# Reading a nanobody interface on FabG, one mutation at a time

The target is 3-oxoacyl-[acyl-carrier-protein] reductase FabG, from Bacteria.

Target sequence: MVLDVNLKGVFNLTRHVGPYMQAQGSGSVINISSVVGVFGNIGQANYAATKAGLIGLTKTWAKEFSMKGGNVRVNAIAPGYTMTDILKTVPQEMLDKFAAMTMLGRLGQPHEIASAALFLASDESGYITGQVLQVDGGMRL

Starting nanobody, numbered sequentially along the chain: QVQLVESGGGLVQAGGSLRLSCAASGFTFDILAMAWYRQAPGKEREWVAAIIVENGRTKYADSVKGRFTISRDNAKNTVYLQMNSLKPEDTAVYYCYVISEGSYWGQGTQVTVSA

Predicted complex (target, then binder):
Amino acid sequence: MVLDVNLKGVFNLTRHVGPYMQAQGSGSVINISSVVGVFGNIGQANYAATKAGLIGLTKTWAKEFSMKGGNVRVNAIAPGYTMTDILKTVPQEMLDKFAAMTMLGRLGQPHEIASAALFLASDESGYITGQVLQVDGGMRL
Amino acid sequence: QVQLVESGGGLVQAGGSLRLSCAASGFTFDILAMAWYRQAPGKEREWVAAIIVENGRTKYADSVKGRFTISRDNAKNTVYLQMNSLKPEDTAVYYCYVISEGSYWGQGTQVTVSA
């Protein structure tokens, strides 16, 4: 099943890394979800389920990897529409519609997602775990 | 399968230099950022330096700014950490970190700086 295979892949990767980092006394795991996983979207049922499943796993692993004095934080980033190479081939009219769906009136850039992820990985976010950070310009799906 | 292969760690005298490498392979999604973290005995893992793939911007922890340089070889998906003017407090296991469709950690390489 598509759901089972996609979720098992993420689960197996994090399962191996989390306990190792917990044995080392600290760490940060960041899952890349999507605003589609937060809100859903017409025509994206499998993608939405996969990305929503990552949110549930994020919250569960944040609890489990902090047990018994563990200091492994687990968070997710939920990007909105981001100017990737694929979106650069989309007609400008459609890009304008995507931009209009955001409060900031524009699409995100990959480096804006990367910057948020680096914050969550650094000690500056040391009190943040189990959270889903929407980096989406205030997107209204 | 995703693999991160770290190298360049070792023992060095204070004031010396080392260059760490991390070769990333097996990624099917674009890499957003590459970074180095370190963990000294009894301390929490701390971020050291990062480079954002799209625009080449770098960022450094205050404790290493001016001494360490992160760089990237786009053709080989390899990130480097040039460590100059090393101090005993830089002694730690150094970890490669890659952000793509998820987060990926290397196994770490030991750096030991003797007085």

Every structure and every verdict on binding here comes out of computation; none has been measured at the bench.

## The three loops against the target's helices

The starting design is the incumbent. In CDR1, its A35 makes no steady contact with the target. If the incumbent acquires A35Y, which way does predicted binding move?

Result: Downward, most likely, and by a large margin; the incumbent stays. The model finds no pose it can trust for this mutant, so there are no new contacts to read. Tyrosine is far bulkier than alanine, and the likely trouble is a lack of room for it.

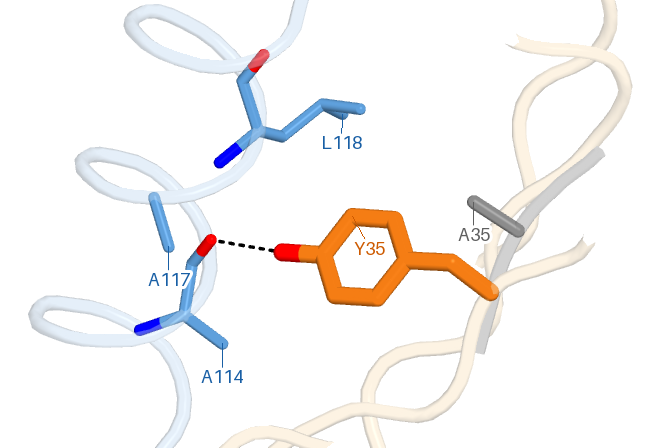
Close-up of A35Y near target residues A114, A117 and L118, with the old side chain in gray, the new one in orange and the target's residues in blue. Here and below, any dashes link polar atoms that lie close in one sampled model; the text counts only contacts that most of the models share.

In CDR3, the binder's I99 packs against A117 on a target helix. The mutation I99L keeps the side chain greasy and the same size, but branches it differently. What is its binding consequence?

Result: Decline, by prediction, and a large one. The incumbent stays, since the mutant's placement on the target can't be relied on. The contacts don't explain so strong an effect; a preference for isoleucine's shape is a possible reading.

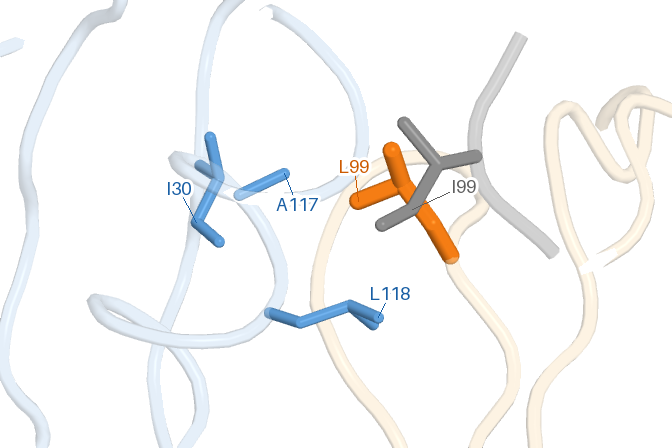
Close-up of I99L near target residues I30, A117 and L118.

A50, in CDR2, packs against the target's L118 with a very small side chain. A50V makes that side chain larger while keeping it nonpolar. Does this improve binding, or is it a liability?

Result: It's a predicted liability, and a large one, so the incumbent stays. The modelled complex no longer settles into a dependable arrangement. The extra bulk probably crowds the surface around L118.

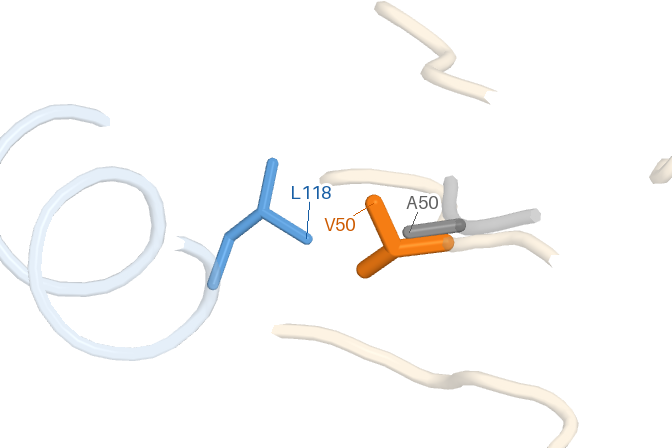
Close-up of A50V near target residue L118.

E54, also in CDR2, packs on the target's P110 and H111, and its side chain hydrogen-bonds to the backbone of H111. E54Y trades a negative charge for an aromatic ring. Does predicted binding rise?

Result: No, it falls, and far; the incumbent stays. No trustworthy pose emerges for the mutant. Tyrosine can also form hydrogen bonds, but it is larger and uncharged, and apparently no substitute for glutamate here.

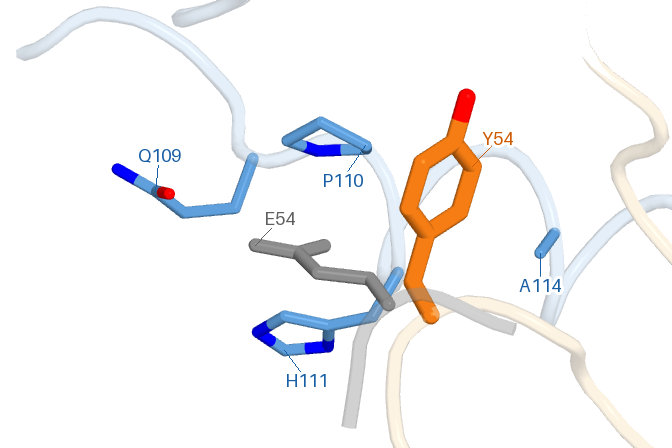
Close-up of E54Y near target residues Q109, P110, H111 and A114.

L32, in CDR1, makes light contact with P110, I113 and A114 of the target. L32F keeps the position greasy but adds a ring. Does it leave binding unchanged?

Result: No, binding is predicted to go down, by a wide margin, and the incumbent stays. The model can't place this mutant with confidence. Phenylalanine's bulkier, rigid ring may not fit where leucine does.

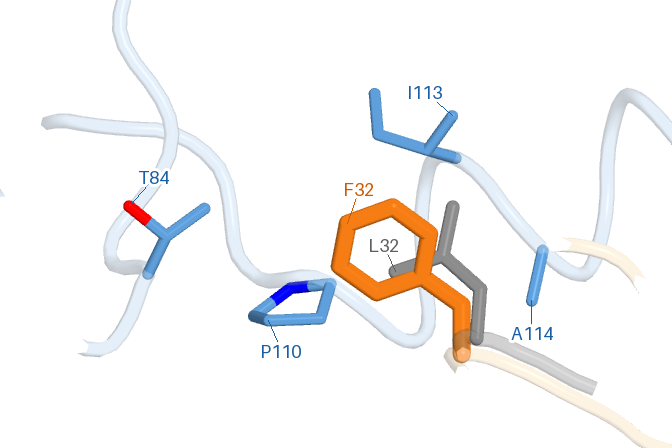
Close-up of L32F near target residues T84, P110, I113 and A114.

Y104, in CDR3, has no steady target contact in the incumbent. Y104M removes its aromatic ring and its hydroxyl. Which direction would predicted binding move?

Result: Downward, most likely, and a long way; the incumbent stays. The mutant yields no pose firm enough to interpret. As tyrosine touches nothing steadily here, the contacts leave the loss unexplained.

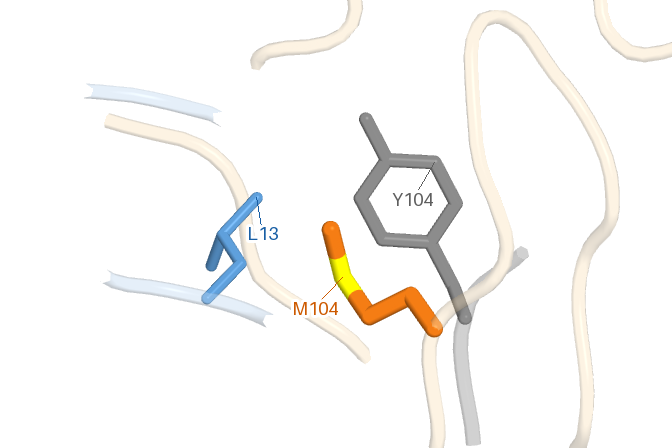
Close-up of Y104M near target residue L13.

## CDR2 across L118 and H111

K59, in CDR2, has no steady contact with the target. K59R preserves the positive charge and offers a broader charged group. What is the binding consequence?

Result: Improvement, by prediction, and a plain one. K59R is carried forward in the new incumbent. R59 lightly touches the target's L118 and E124, while elsewhere the binder's E101 gains a backbone-to-backbone hydrogen bond with I32. Attraction between arginine and the negative E124 may help, though the contact is slight.

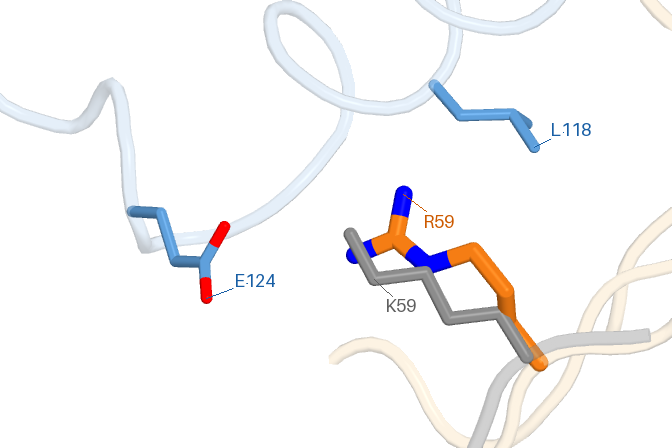
Close-up of K59R near target residues L118 and E124.

The incumbent's A50 still packs against L118. A50G takes away its last side-chain carbon. Does the mutation improve binding, or is it a liability?

Result: It improves predicted binding plainly, and A50G joins K59R in the incumbent. G50 grazes L118 where alanine had packed on it. Less contact with a better outcome suggests that space matters more than touch at this position.

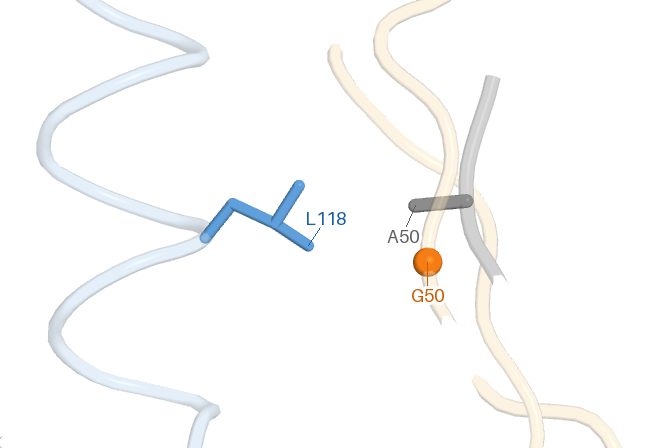
Close-up of A50G near target residue L118.

I52, a neighbor in CDR2, packs on H111, A114 and S115 along a target helix. I52S replaces a large greasy side chain with a small polar one. Does predicted binding rise?

Result: No, it falls, with a large loss, and the incumbent stays. S52 only brushes A114 and L118, although the binder's R45 newly packs on S26. Serine is probably too small and too polar to replace isoleucine's greasy contact.

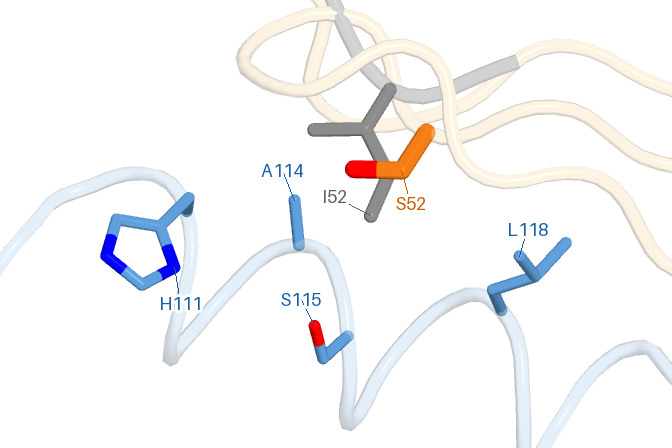
Close-up of I52S near target residues H111, A114, S115 and L118.

## CDR3 and CDR2, from strand to helix

G102, in CDR3, lightly touches I30 and I32 on target strands. G102M gives a bare position a long, flexible, greasy side chain. Does it leave binding unchanged?

Result: No, binding is predicted to go up plainly. The incumbent now carries K59R, A50G and G102M. M102 packs on R15, H16 and P19 of the target, and the binder's R45 gains a side-chain hydrogen bond to the backbone of Q22 along with packing on A23 and S26. The likely benefit is new surface covered by a side chain where glycine had none.

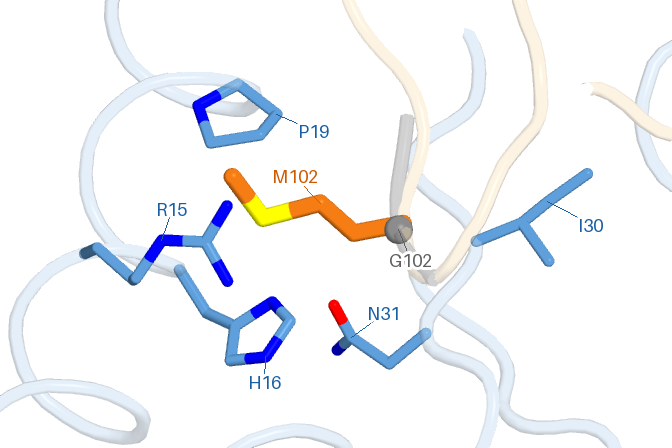
Close-up of G102M near target residues R15, H16, P19, I30 and N31.

G50 sits lightly against L118. G50R puts a long, charged side chain there. Which direction would predicted binding move?

Result: Downward, most likely, by a large margin; the incumbent stays. The prediction loses its grip on how the two proteins meet. Arginine's size is the likely problem, and its charge has little to gain from greasy L118.

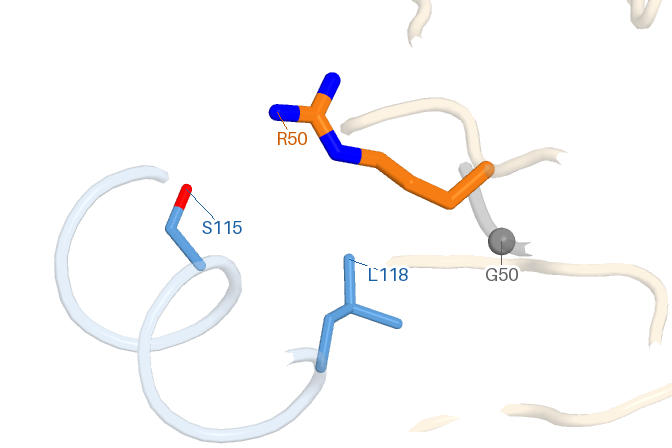
Close-up of G50R near target residues S115 and L118.

In the current incumbent, Y104 hydrogen-bonds to the target's R15. Y104D swaps the ring for a short, negatively charged side chain. What is the binding consequence?

Result: Decline, by prediction, and a steep one, so the incumbent stays. D104 merely skims Q22. R45 loses its hydrogen bond to Q22 and its packing on A23, and Y97 no longer packs on A121. Opposite charge might have suited R15, but aspartate is probably too short to stand in for tyrosine.

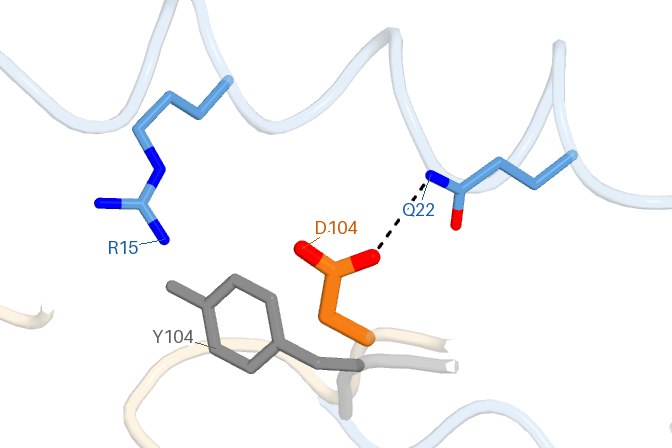
Close-up of Y104D near target residues R15 and Q22.

R59 now packs on L118 and F119 and forms a salt bridge with the target's E124. R59K restores the starting residue in the improved background. Does it improve binding, or is it a liability?

Result: Neither; it's predicted to be neutral, and the incumbent keeps R59. K59 packs on S122 and E124 and retains the salt bridge. The shared positive charge probably accounts for the even result.

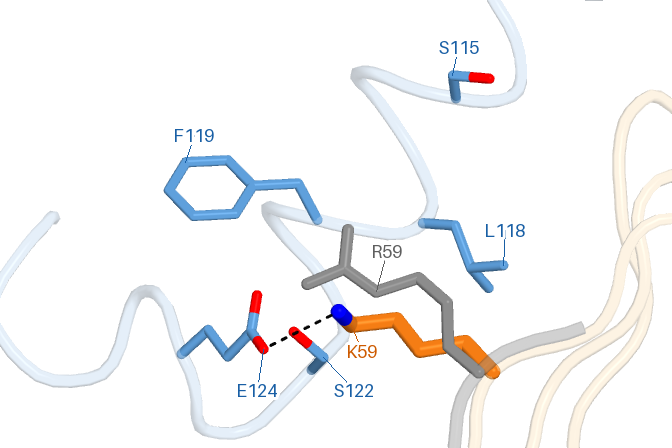
Close-up of R59K near target residues S115, L118, F119, S122 and E124.

## CDR3 beside S28 and A121, with CDR2 nearby

Y97, in CDR3, hydrogen-bonds through its side chain to the backbone of the target's S28 and packs on A121. Y97T keeps a hydroxyl but loses the ring. Does predicted binding rise?

Result: No, it falls plainly, and the incumbent stays. T97 has no steady contact. A33 and Q39 gain contacts, but E44 loses its packing on S26 and N71, and R45 its hydrogen bond to Q22. Threonine is probably too small to do tyrosine's work.

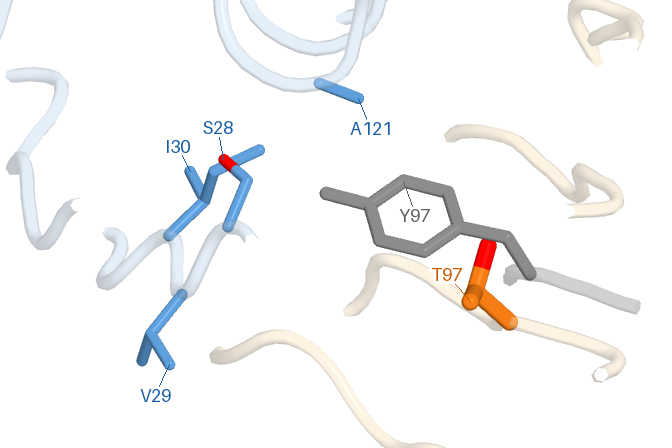
Close-up of Y97T near target residues S28, V29, I30 and A121.

At the same Y97, Y97L keeps a fairly large greasy side chain but has no hydroxyl. Does it leave binding unchanged?

Result: No, binding is predicted to go down, again plainly, and the incumbent stays. L97 makes only slight contact with A121, and the hydrogen bond to S28 is gone. Contacts from R45 and R59 are lost too, despite gains at A33 and Q39. Leucine can't form that side-chain hydrogen bond, which likely contributes.

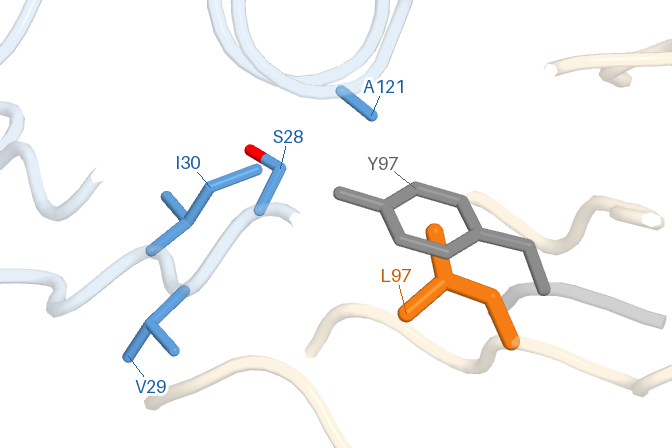
Close-up of Y97L near target residues S28, V29, I30 and A121.

G50 in CDR2 still rests lightly near L118. G50V brings valine, tried earlier in place of alanine, into the improved background. Which way would predicted binding move?

Result: Downward, most likely, and far; the incumbent stays. The model again offers no reliable complex. Valine's bulk is the probable obstacle, as it seemed to be before.

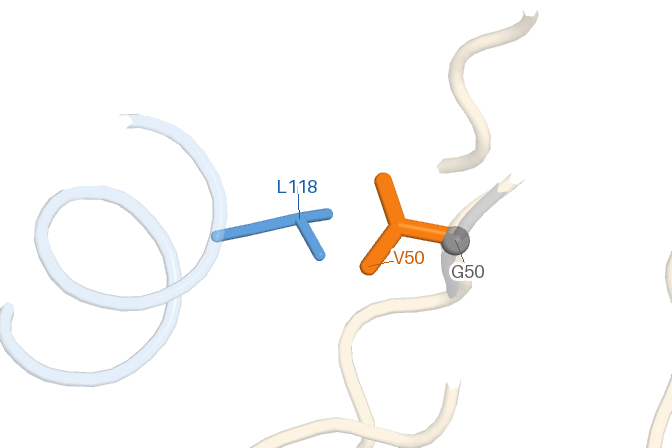
Close-up of G50V, laid onto the earlier design's pose, near target residue L118.

## CDR3 and CDR1, at R15 and A114

E101, in CDR3, forms a salt bridge with the target's R15 and a backbone-to-backbone hydrogen bond with I32. E101W replaces the charge with a large aromatic side chain. What is the binding consequence?

Result: Decline, by prediction, and a plain one; the incumbent stays. W101 packs on V10, L13, T14 and L54 and keeps the backbone bond, but the salt bridge disappears. R45 also trades its contacts with Q22 and A23 for others at Q24. The added greasy contact apparently doesn't repay the lost charge pairing.

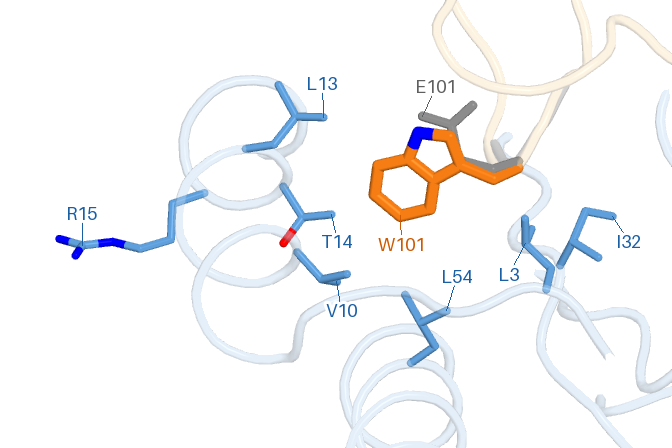
Close-up of E101W near target residues L3, V10, L13, T14, R15, I32 and L54.

L32, in CDR1, now packs on the target's I32 and A114. L32Q holds the side chain at a similar size but makes it polar. Does it improve binding, or is it a liability?

Result: It's a predicted liability, plain in size, and the incumbent stays. Q32 has just a faint touch on P110 and A114. E44 loses packing on S26, and R45 loses its contacts with Q22 and A23. A polar side chain is probably a poor match for this greasy patch.

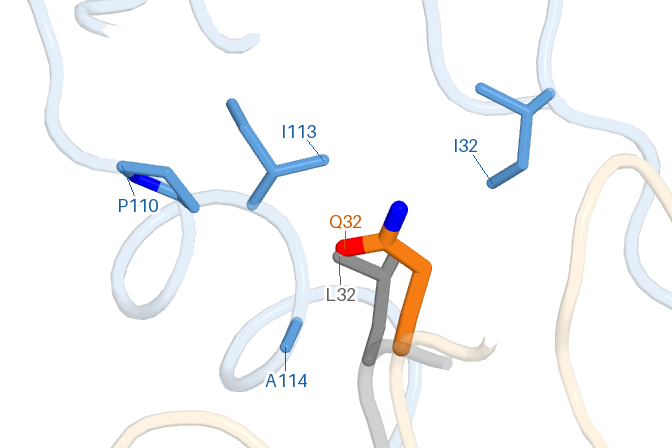
Close-up of L32Q near target residues I32, P110, I113 and A114.

The overall best design is therefore the start plus K59R, A50G and G102M. Its predicted binding is far better than the start's, and its modelled interface is confident.

Final nanobody: QVQLVESGGGLVQAGGSLRLSCAASGFTFDILAMAWYRQAPGKEREWVAGIIVENGRTRYADSVKGRFTISRDNAKNTVYLQMNSLKPEDTAVYYCYVISEMSYWGQGTQVTVSA

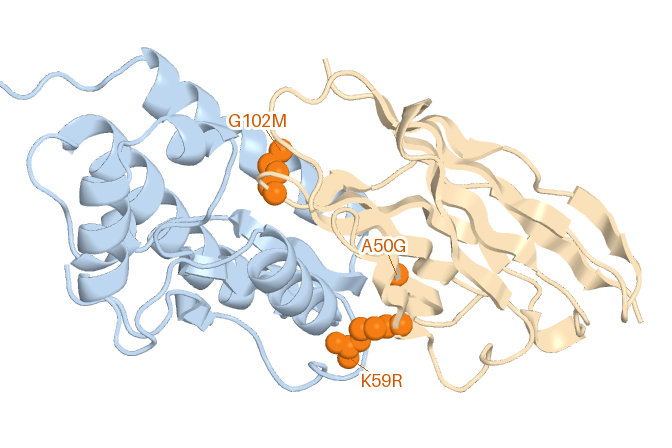
The whole final complex, with the target in pale blue, the binder in pale orange and the side chains that differ from the start as orange spheres.

## What this target wants from a binder

The predictions favor greasy side chains of the right shape against the target's helices. I52 lies along H111, A114, S115 and L118, I99 meets A117, and L32 bridges I32 and A114. Serine at 52, leucine at 99, and phenylalanine or glutamine at 32 all score as losses, so greasiness alone isn't enough. Position 50, facing L118, favors the least bulk: glycine improves on alanine, while valine and arginine fare badly.

Charge and polarity matter around the edges. E54 suits H111, and E101 suits R15. Position 59 favors a positive charge near E124, but arginine's advantage over lysine is uncertain: it helps in the early background and makes no difference later. Tyrosine is favored at 97, where neither threonine nor leucine replaces it, and at 104, where methionine and aspartate both fail, though contacts don't fully explain why. At 102, methionine's reach over R15, H16 and P19 is favored over bare glycine.

The framework also contributes, with R45 and E44 near S26 and W47 near S122, but those residues are never varied here, so their importance is untested. The predictions advise against adding bulk at 50, losing the charge at 54 or 101, or trimming the tyrosines in CDR3.